Tuning a minibinder against a glutaredoxin-dependent peroxiredoxin

The starting design is a helical minibinder of 70 residues that lays its first helix across the target, a glutaredoxin-dependent peroxiredoxin. Every structure and binding call here is computed, and none is measured.

Target: MASKHWIAGVVIAAAAGMGAWVYSGAGQTAAPQSTFVLLDGSKQTTADLKGKVTLVNFWATSCTTCVAEMPEIVATHQKFQSQGFETLAVAMSYDPPSYVVNFADSRKLPFKVALDNTGAVARAWGDVQLTPTTYIVNKRGDIVKRYVGAPDFAELHRLIEKLLAEA

Starting design: QNYRRDYRAVFVFLDEAADEGDEEGFVRYLKRNFGFSDSQAREFYRFYRENRRKGRDPADILEEFMRRQQ

The predicted pose of the binder on its target:
Amino acid sequence: MASKHWIAGVVIAAAAGMGAWVYSGAGQTAAPQSTFVLLDGSKQTTADLKGKVTLVNFWATSCTTCVAEMPEIVATHQKFQSQGFETLAVAMSYDPPSYVVNFADSRKLPFKVALDNTGAVARAWGDVQLTPTTYIVNKRGDIVKRYVGAPDFAELHRLIEKLLAEA
Amino acid sequence: QNYRRDYRAVFVFLDEAADEGDEEGFVRYLKRNFGFSDSQAREFYRFYRENRRKGRDPADILEEFMRRQQ
């Protein structure tokens, strides 16, 4: 029954190793490799986000909070798009495609809209189940912030400004 | 319904599922999102794959299938 010292040693080594991993990647997690199928049938990938600051928003036309915040998402896009900011609105798999197309058309959404037909994108991005869920991706393609529910847009704008100023 | 405009992204997904032989993913999608019965979705899967191999446009295939259901 002398395994206590071995177990304590393993736990300490595992914690130190885990700490080194967290320290090395602190505040940065590579965005999951995904293919986004846009409403026009074209594709965009996670690799295509590099070099831009991207807002990736998971939403649905049936989501009251998503619809209510959409004007603020549009305003954010319009404010920053000329500075290397991009918006990608990912409609959840349960949202009927015609509803998404009609919403994007009638609201004249000025950014890219994708359909997550299989749910694979939502699953890859941390198993998104609650909408709206918004990710901010920096120029290196790393997720630096996640919002569940409507973001604080003043805070979001300050974050976008900071990220756009980075190399 | 303007299938050609509204379903461009859908047809990308349907082609991928058909090319991979993923009948269950294809069928599940149609039942969940388009209200197809199980038998309609499985019949459409076979019809879609056959006609896509012939090079037919996805919207035309869907329109024809829907007409045949009447």

At one end of the binder's first helix, R5 hydrogen-bonds to target N102, while D6, Y7 and V10 lie against the target helix carrying P97, S98 and V101. In the middle, binder R8 meets target D40, and binder A9 rests on target L115 while its backbone hydrogen-bonds to target N117. Farther along, binder V12 covers target V37 and G41, binder F13 covers target N117 and T118, and binder E16 forms a salt bridge with target K43. From the second helix, binder Y29 also hydrogen-bonds to N117.

All swaps are in the binder, and each mutant is built on and compared with the baseline, the best design so far.

1. Does E16→G gain or lose affinity compared with the baseline? Prediction: it loses a great deal. The mutant has no reliable docked position. Glycine removes the carboxylate that pairs with target K43 and also tends to loosen helices, so either effect could be responsible.

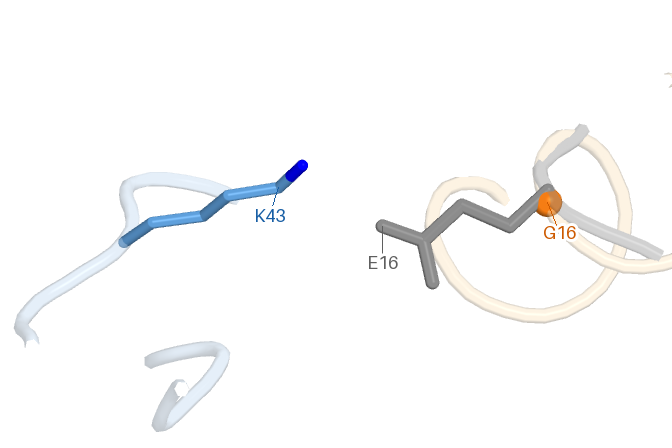
E16→G near target K43, overlaid on the earlier pose, with the old side chain gray, the new one orange and target residues blue. These views use one predicted model apiece and draw its polar contacts as dashes; a bond that most other predictions lack is treated as absent in the text.

2. Should we expect N33→H to leave binding intact, or change it? Prediction: change it, for the better. On the binder's second helix, asparagine only grazes target S93. Histidine hydrogen-bonds to that residue's backbone and lies against target Y94 and P97, while binder Y7 picks up target S98. A compact ring with polar nitrogens seems well suited to a loop offering both backbone and ring surfaces. H33 joins the baseline.

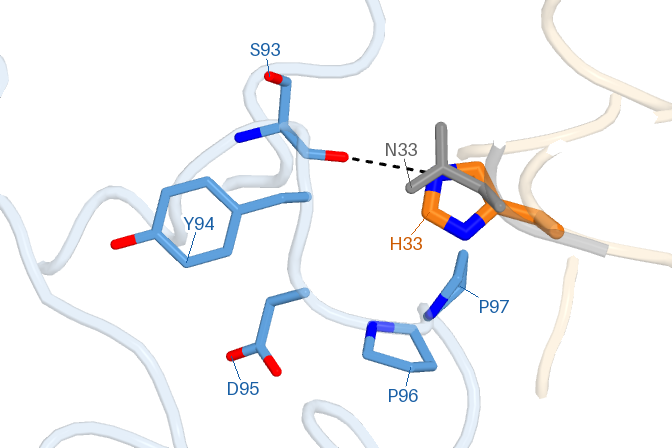
N33→H beside target residues S93 through P97.

3. Is R5→A better, worse or a tie? Prediction: worse. In this baseline the arginine only brushes target N102 and D105, but alanine keeps no lasting contact, and binder Y7 loses target P97. Even a loosely placed positive charge near D105 may help settle this end of the helix. R5 stays.

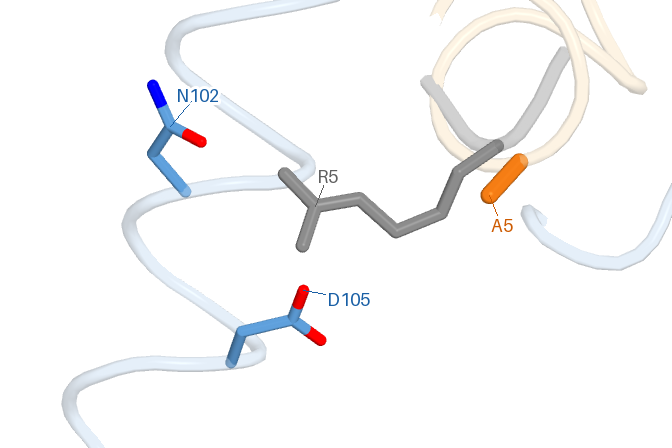
R5→A with target N102 and D105.

4. Quick check on D6→M/R32→M: gain, loss or wash? Prediction: a gain. Methionine at 6 settles onto target S98 and V101, which aspartate was by now hardly reaching. On the second helix, position 32 goes from skimming target S93 and Y94 to skimming only S93. A greasy side chain against valine is the likelier explanation, though neither swap is tested alone. Both carry forward, and in the new baseline binder R5 forms a salt bridge with target D105.

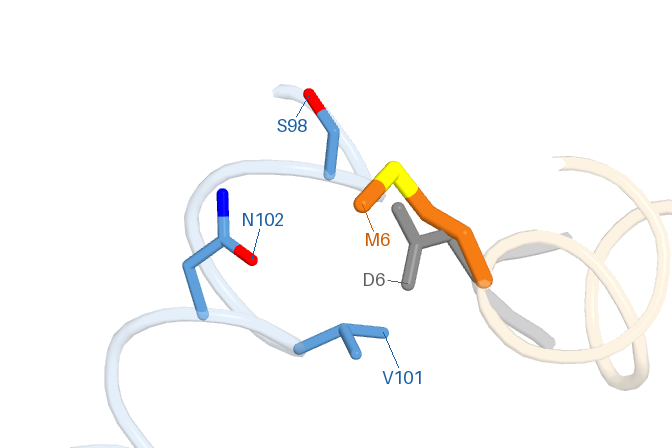
D6→M with target S98, V101 and N102.

5. Does A9→V/H33→N strengthen or weaken the complex? Prediction: it weakens it greatly. Valine adds target L38 to alanine's contacts with L39 and L115, and asparagine leaves target S93, Y94 and P97 to hydrogen-bond with S98. The binder shifts: its F13 and M32 find new contacts, but it loses the R5 salt bridge, the M6 contact with target S98 and the Y7 contact with target P97. Crowding at 9 and the missing histidine could both contribute.

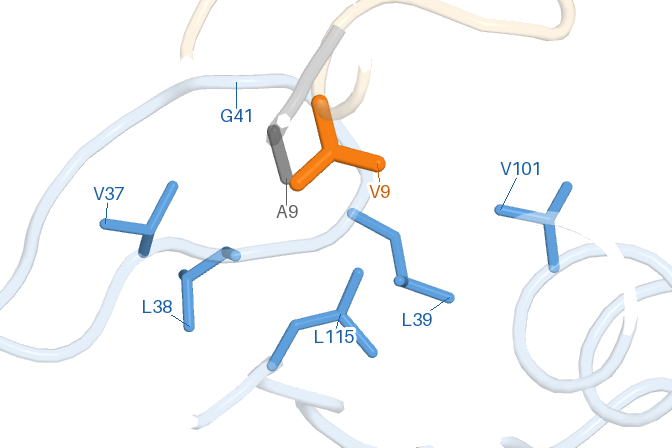
A9→V among target V37, L38, L39 and L115.

6. Does R5→Q/A9→V gain or lose affinity? Prediction: it loses heavily. Neutral glutamine gives up the salt bridge to target D105 and finds no stable replacement. Valine touches more of the target, adding V37 and L38, without rescuing the mutant. A branched side chain may be too bulky here, but the lost charge keeps us from blaming valine alone.

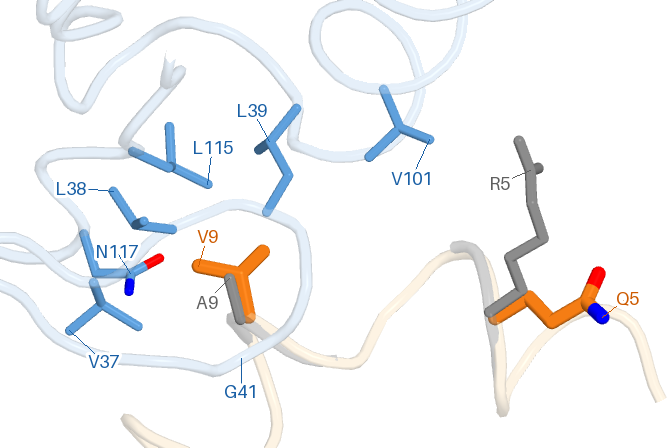
The R5→Q/A9→V mutant, with target V37, L38, L39 and L115.

7. Will S39→A leave binding intact, or change it? Prediction: leave it essentially intact. Binder position 39 sits on the third helix, where neither serine nor alanine makes lasting contact with the target. The baseline stays as it is.

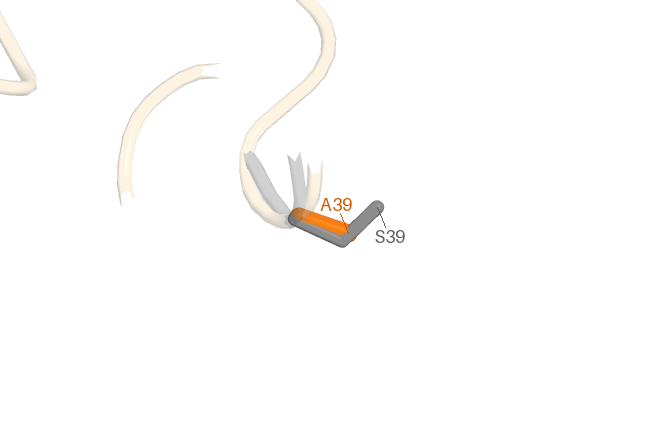
S39→A, with no target residue close enough to draw.

8. Better, worse or a tie for R8→I/A9→I? Prediction: far worse. In the baseline, the arginine lies against target D40 and the alanine against target L39 and L115. With two isoleucines, no convincing complex emerges. This fits the idea that position 9 has little room, although the swap at 8 may share the blame.

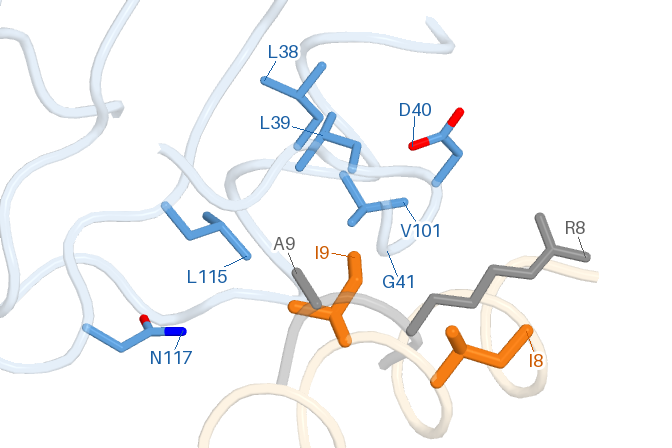
R8→I/A9→I with target L38, L39, D40 and L115.

9. Is R8→P/L30→M/S39→A a gain, a loss or a wash? Prediction: a gain. Proline rests against target D40 as arginine did, so that contact evidently does not require a positive charge. Binder positions 30 and 39 have no persistent target contact before or after. The contacts do not explain the improvement, and although S39→A was neutral alone, the other two swaps are never separated. All three enter the baseline.

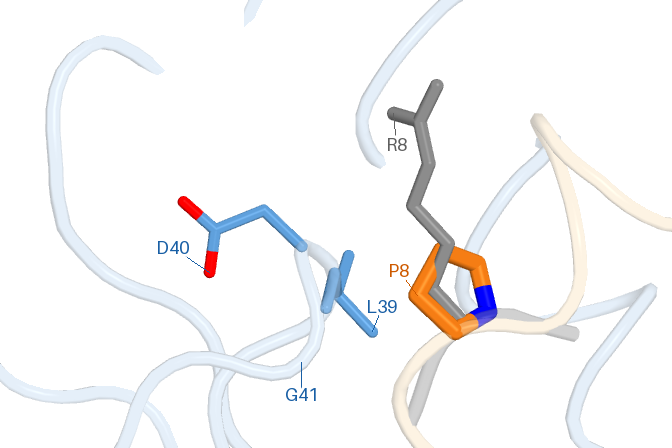
R8→P beside target L39, D40 and G41.

10. Does E16→Q/Y29→I strengthen or weaken the complex? Prediction: it weakens it sharply. Glutamine is close to glutamate in size but uncharged, and the link to target K43 disappears. Isoleucine still touches target N117 but cannot hydrogen-bond to it. Binder A9 loses its backbone bond to N117 too, and binder M6 comes off target S98 and V101. New contacts from binder F13 to target V37, L115 and D116 apparently do not compensate.

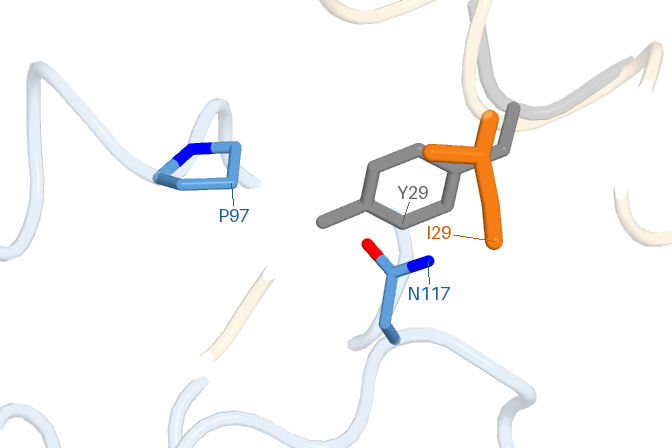
Y29→I with target P97 and N117.

11. Does E20→A gain or lose affinity? Prediction: neither, as affinity is about the same. Position 20 lies about a helical turn beyond binder E16, and neither side chain engages the target consistently. Unlike its neighbor, this glutamate has no partner to lose. The swap is not kept.

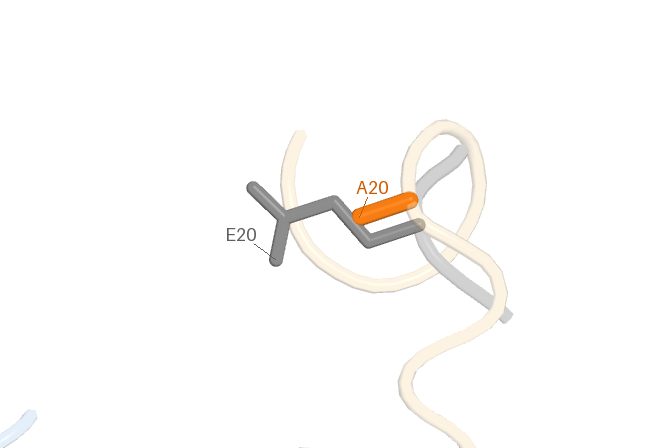
E20→A, with no target residue near enough to show.

12. Should we expect P8→K/Y29→L to preserve binding, or change it? Prediction: change it, much for the worse. Lysine keeps the contact with target D40, while leucine touches target N117 without tyrosine's hydrogen bond. Binder A9 loses target L39 and its backbone bond to N117, and binder Y7 loses target S98, even as binder F13 and H33 gain contacts. The resemblance to mutant 10 points toward position 29, though losing the proline could matter as well.

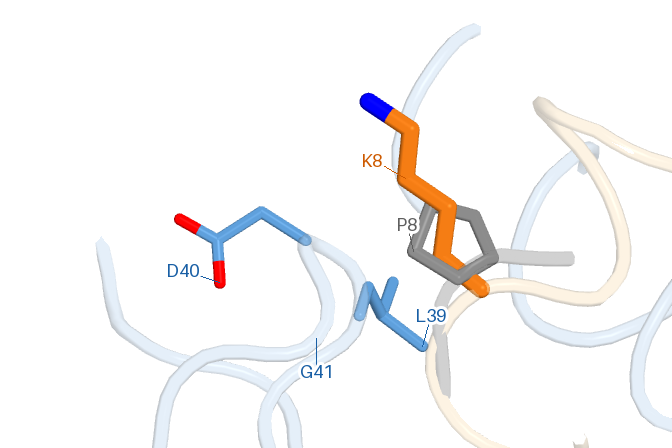
P8→K beside target L39, D40 and G41.

13. How does H33→W rate: better, worse or a tie? Prediction: far worse. Tryptophan spreads across target Y94, D95, P96 and P97 but drops the hydrogen bond to the S93 backbone. Binder A9 again loses its bond to target N117, and binder F13 again picks up target V37 and L115. This single swap suggests that histidine's fit and hydrogen bond count for more than extra aromatic surface.

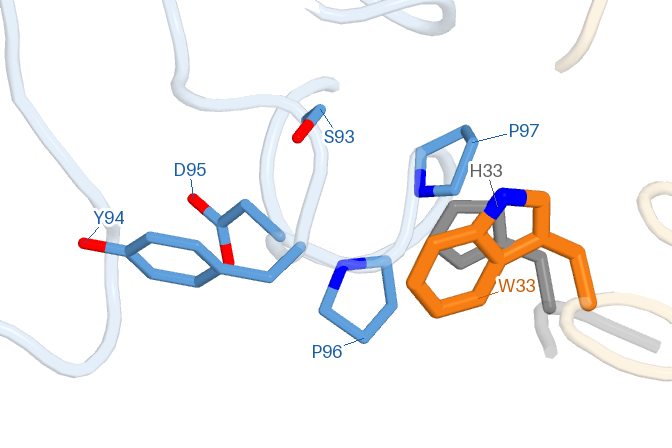
H33→W against target residues S93 through P97.

14. Quick check on E16→D/Y29→F/H33→R: gain, loss or wash? Prediction: a large loss. Aspartate shortens the reach toward target K43, phenylalanine removes the hydroxyl available to target N117, and arginine replaces the ring beside target S93 with a long charged chain. No dependable pose results, so the damage cannot be divided among them.

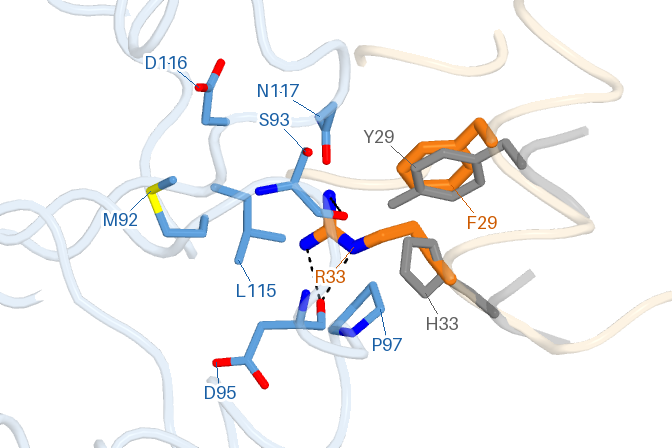
Y29→F/H33→R with target S93, D95, P97 and N117.

15. Does R5→A/H33→N strengthen or weaken the complex? Prediction: it weakens it severely. The swaps remove the arginine paired with target D105 and the histidine bonded to target S93, and the binder finds no well-defined placement. That agrees with mutants 2 and 3, which separately favor histidine and arginine at these positions.

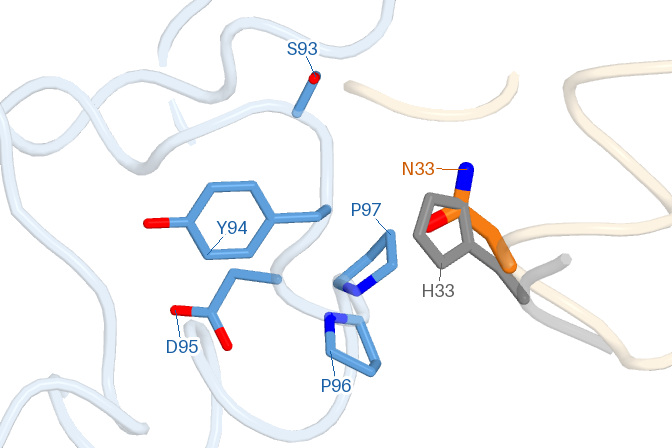
H33→N beside target residues S93 through P97.

16. Does M6→E/Y29→F/H33→W gain or lose affinity? Prediction: it loses a lot. Glutamate leaves target S98 and scarcely reaches V101, a poor partner for a charge. Phenylalanine stays against target N117 without a hydrogen bond, and tryptophan touches target P97 and N117 with no bond to S93. Binder Y7 loses P97, the A9 backbone bond goes, and F13 gains target V37 and L115. H33→W is costly alone, so the share of the other swaps is unclear.

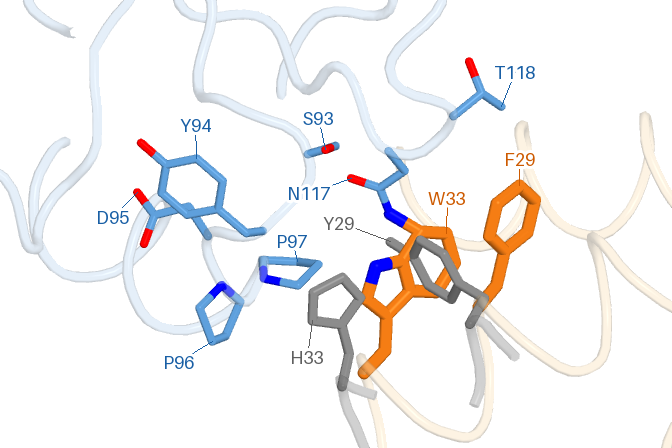
Y29→F/H33→W with target S93, Y94, P97 and N117.

17. Will V12→R leave binding intact, or change it? Prediction: change it, greatly for the worse. Valine sits against target V37 and G41. Arginine keeps V37 and adds a hydrogen bond to the G41 backbone, but it brings a positive charge up against target K43. Repulsion beside the lysine that pairs with binder E16 probably outweighs the new bond.

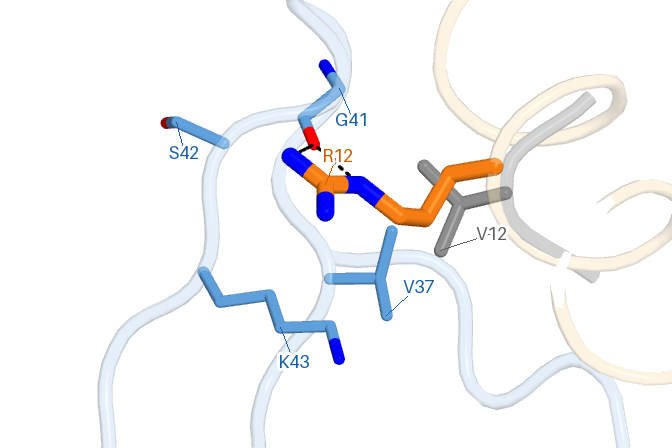
V12→R with target V37, G41, S42 and K43.

The best design overall is mutant 9, which differs from the start by D6→M/R8→P/L30→M/R32→M/N33→H/S39→A. It is predicted to bind far better than the starting design, with a confidently modelled interface.

Final design: QNYRRMYPAVFVFLDEAADEGDEEGFVRYMKMHFGFSDAQAREFYRFYRENRRKGRDPADILEEFMRRQQ

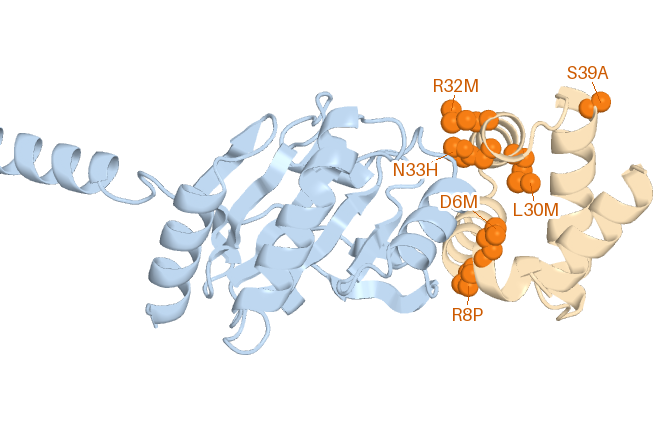
The final complex, with the target pale blue, the binder pale orange and side chains that differ from the start as orange spheres.

So what does this target want? The predictions favor a binder helix with a charge at each end of its contact patch: R5 for target D105 and E16 for target K43. Between them, they favor a small A9 against target L39 and L115, a compact uncharged V12 over target V37 and G41, and probably a hydrophobic M6 on target S98 and V101. Binder Y7, V10 and F13 supply further packing but are never swapped, and P8 is accommodated beside target D40.

On the binder's second helix, the predictions favor rings that also hydrogen-bond: H33 for the target's S93 backbone and Y29 for target N117. The case for H33 rests on single swaps, while those for Y29 and A9 come only from combined ones. Binder positions 20 and 39 tolerate alanine.

The predictions argue against a positive charge near target K43, branched bulk at binder position 9, tryptophan at 33, and trading away the salt bridges or the hydrogen bonds to target S93 and N117 for more contact. Several of the mutants predicted to bind much more weakly touch new parts of the target while losing those polar anchors.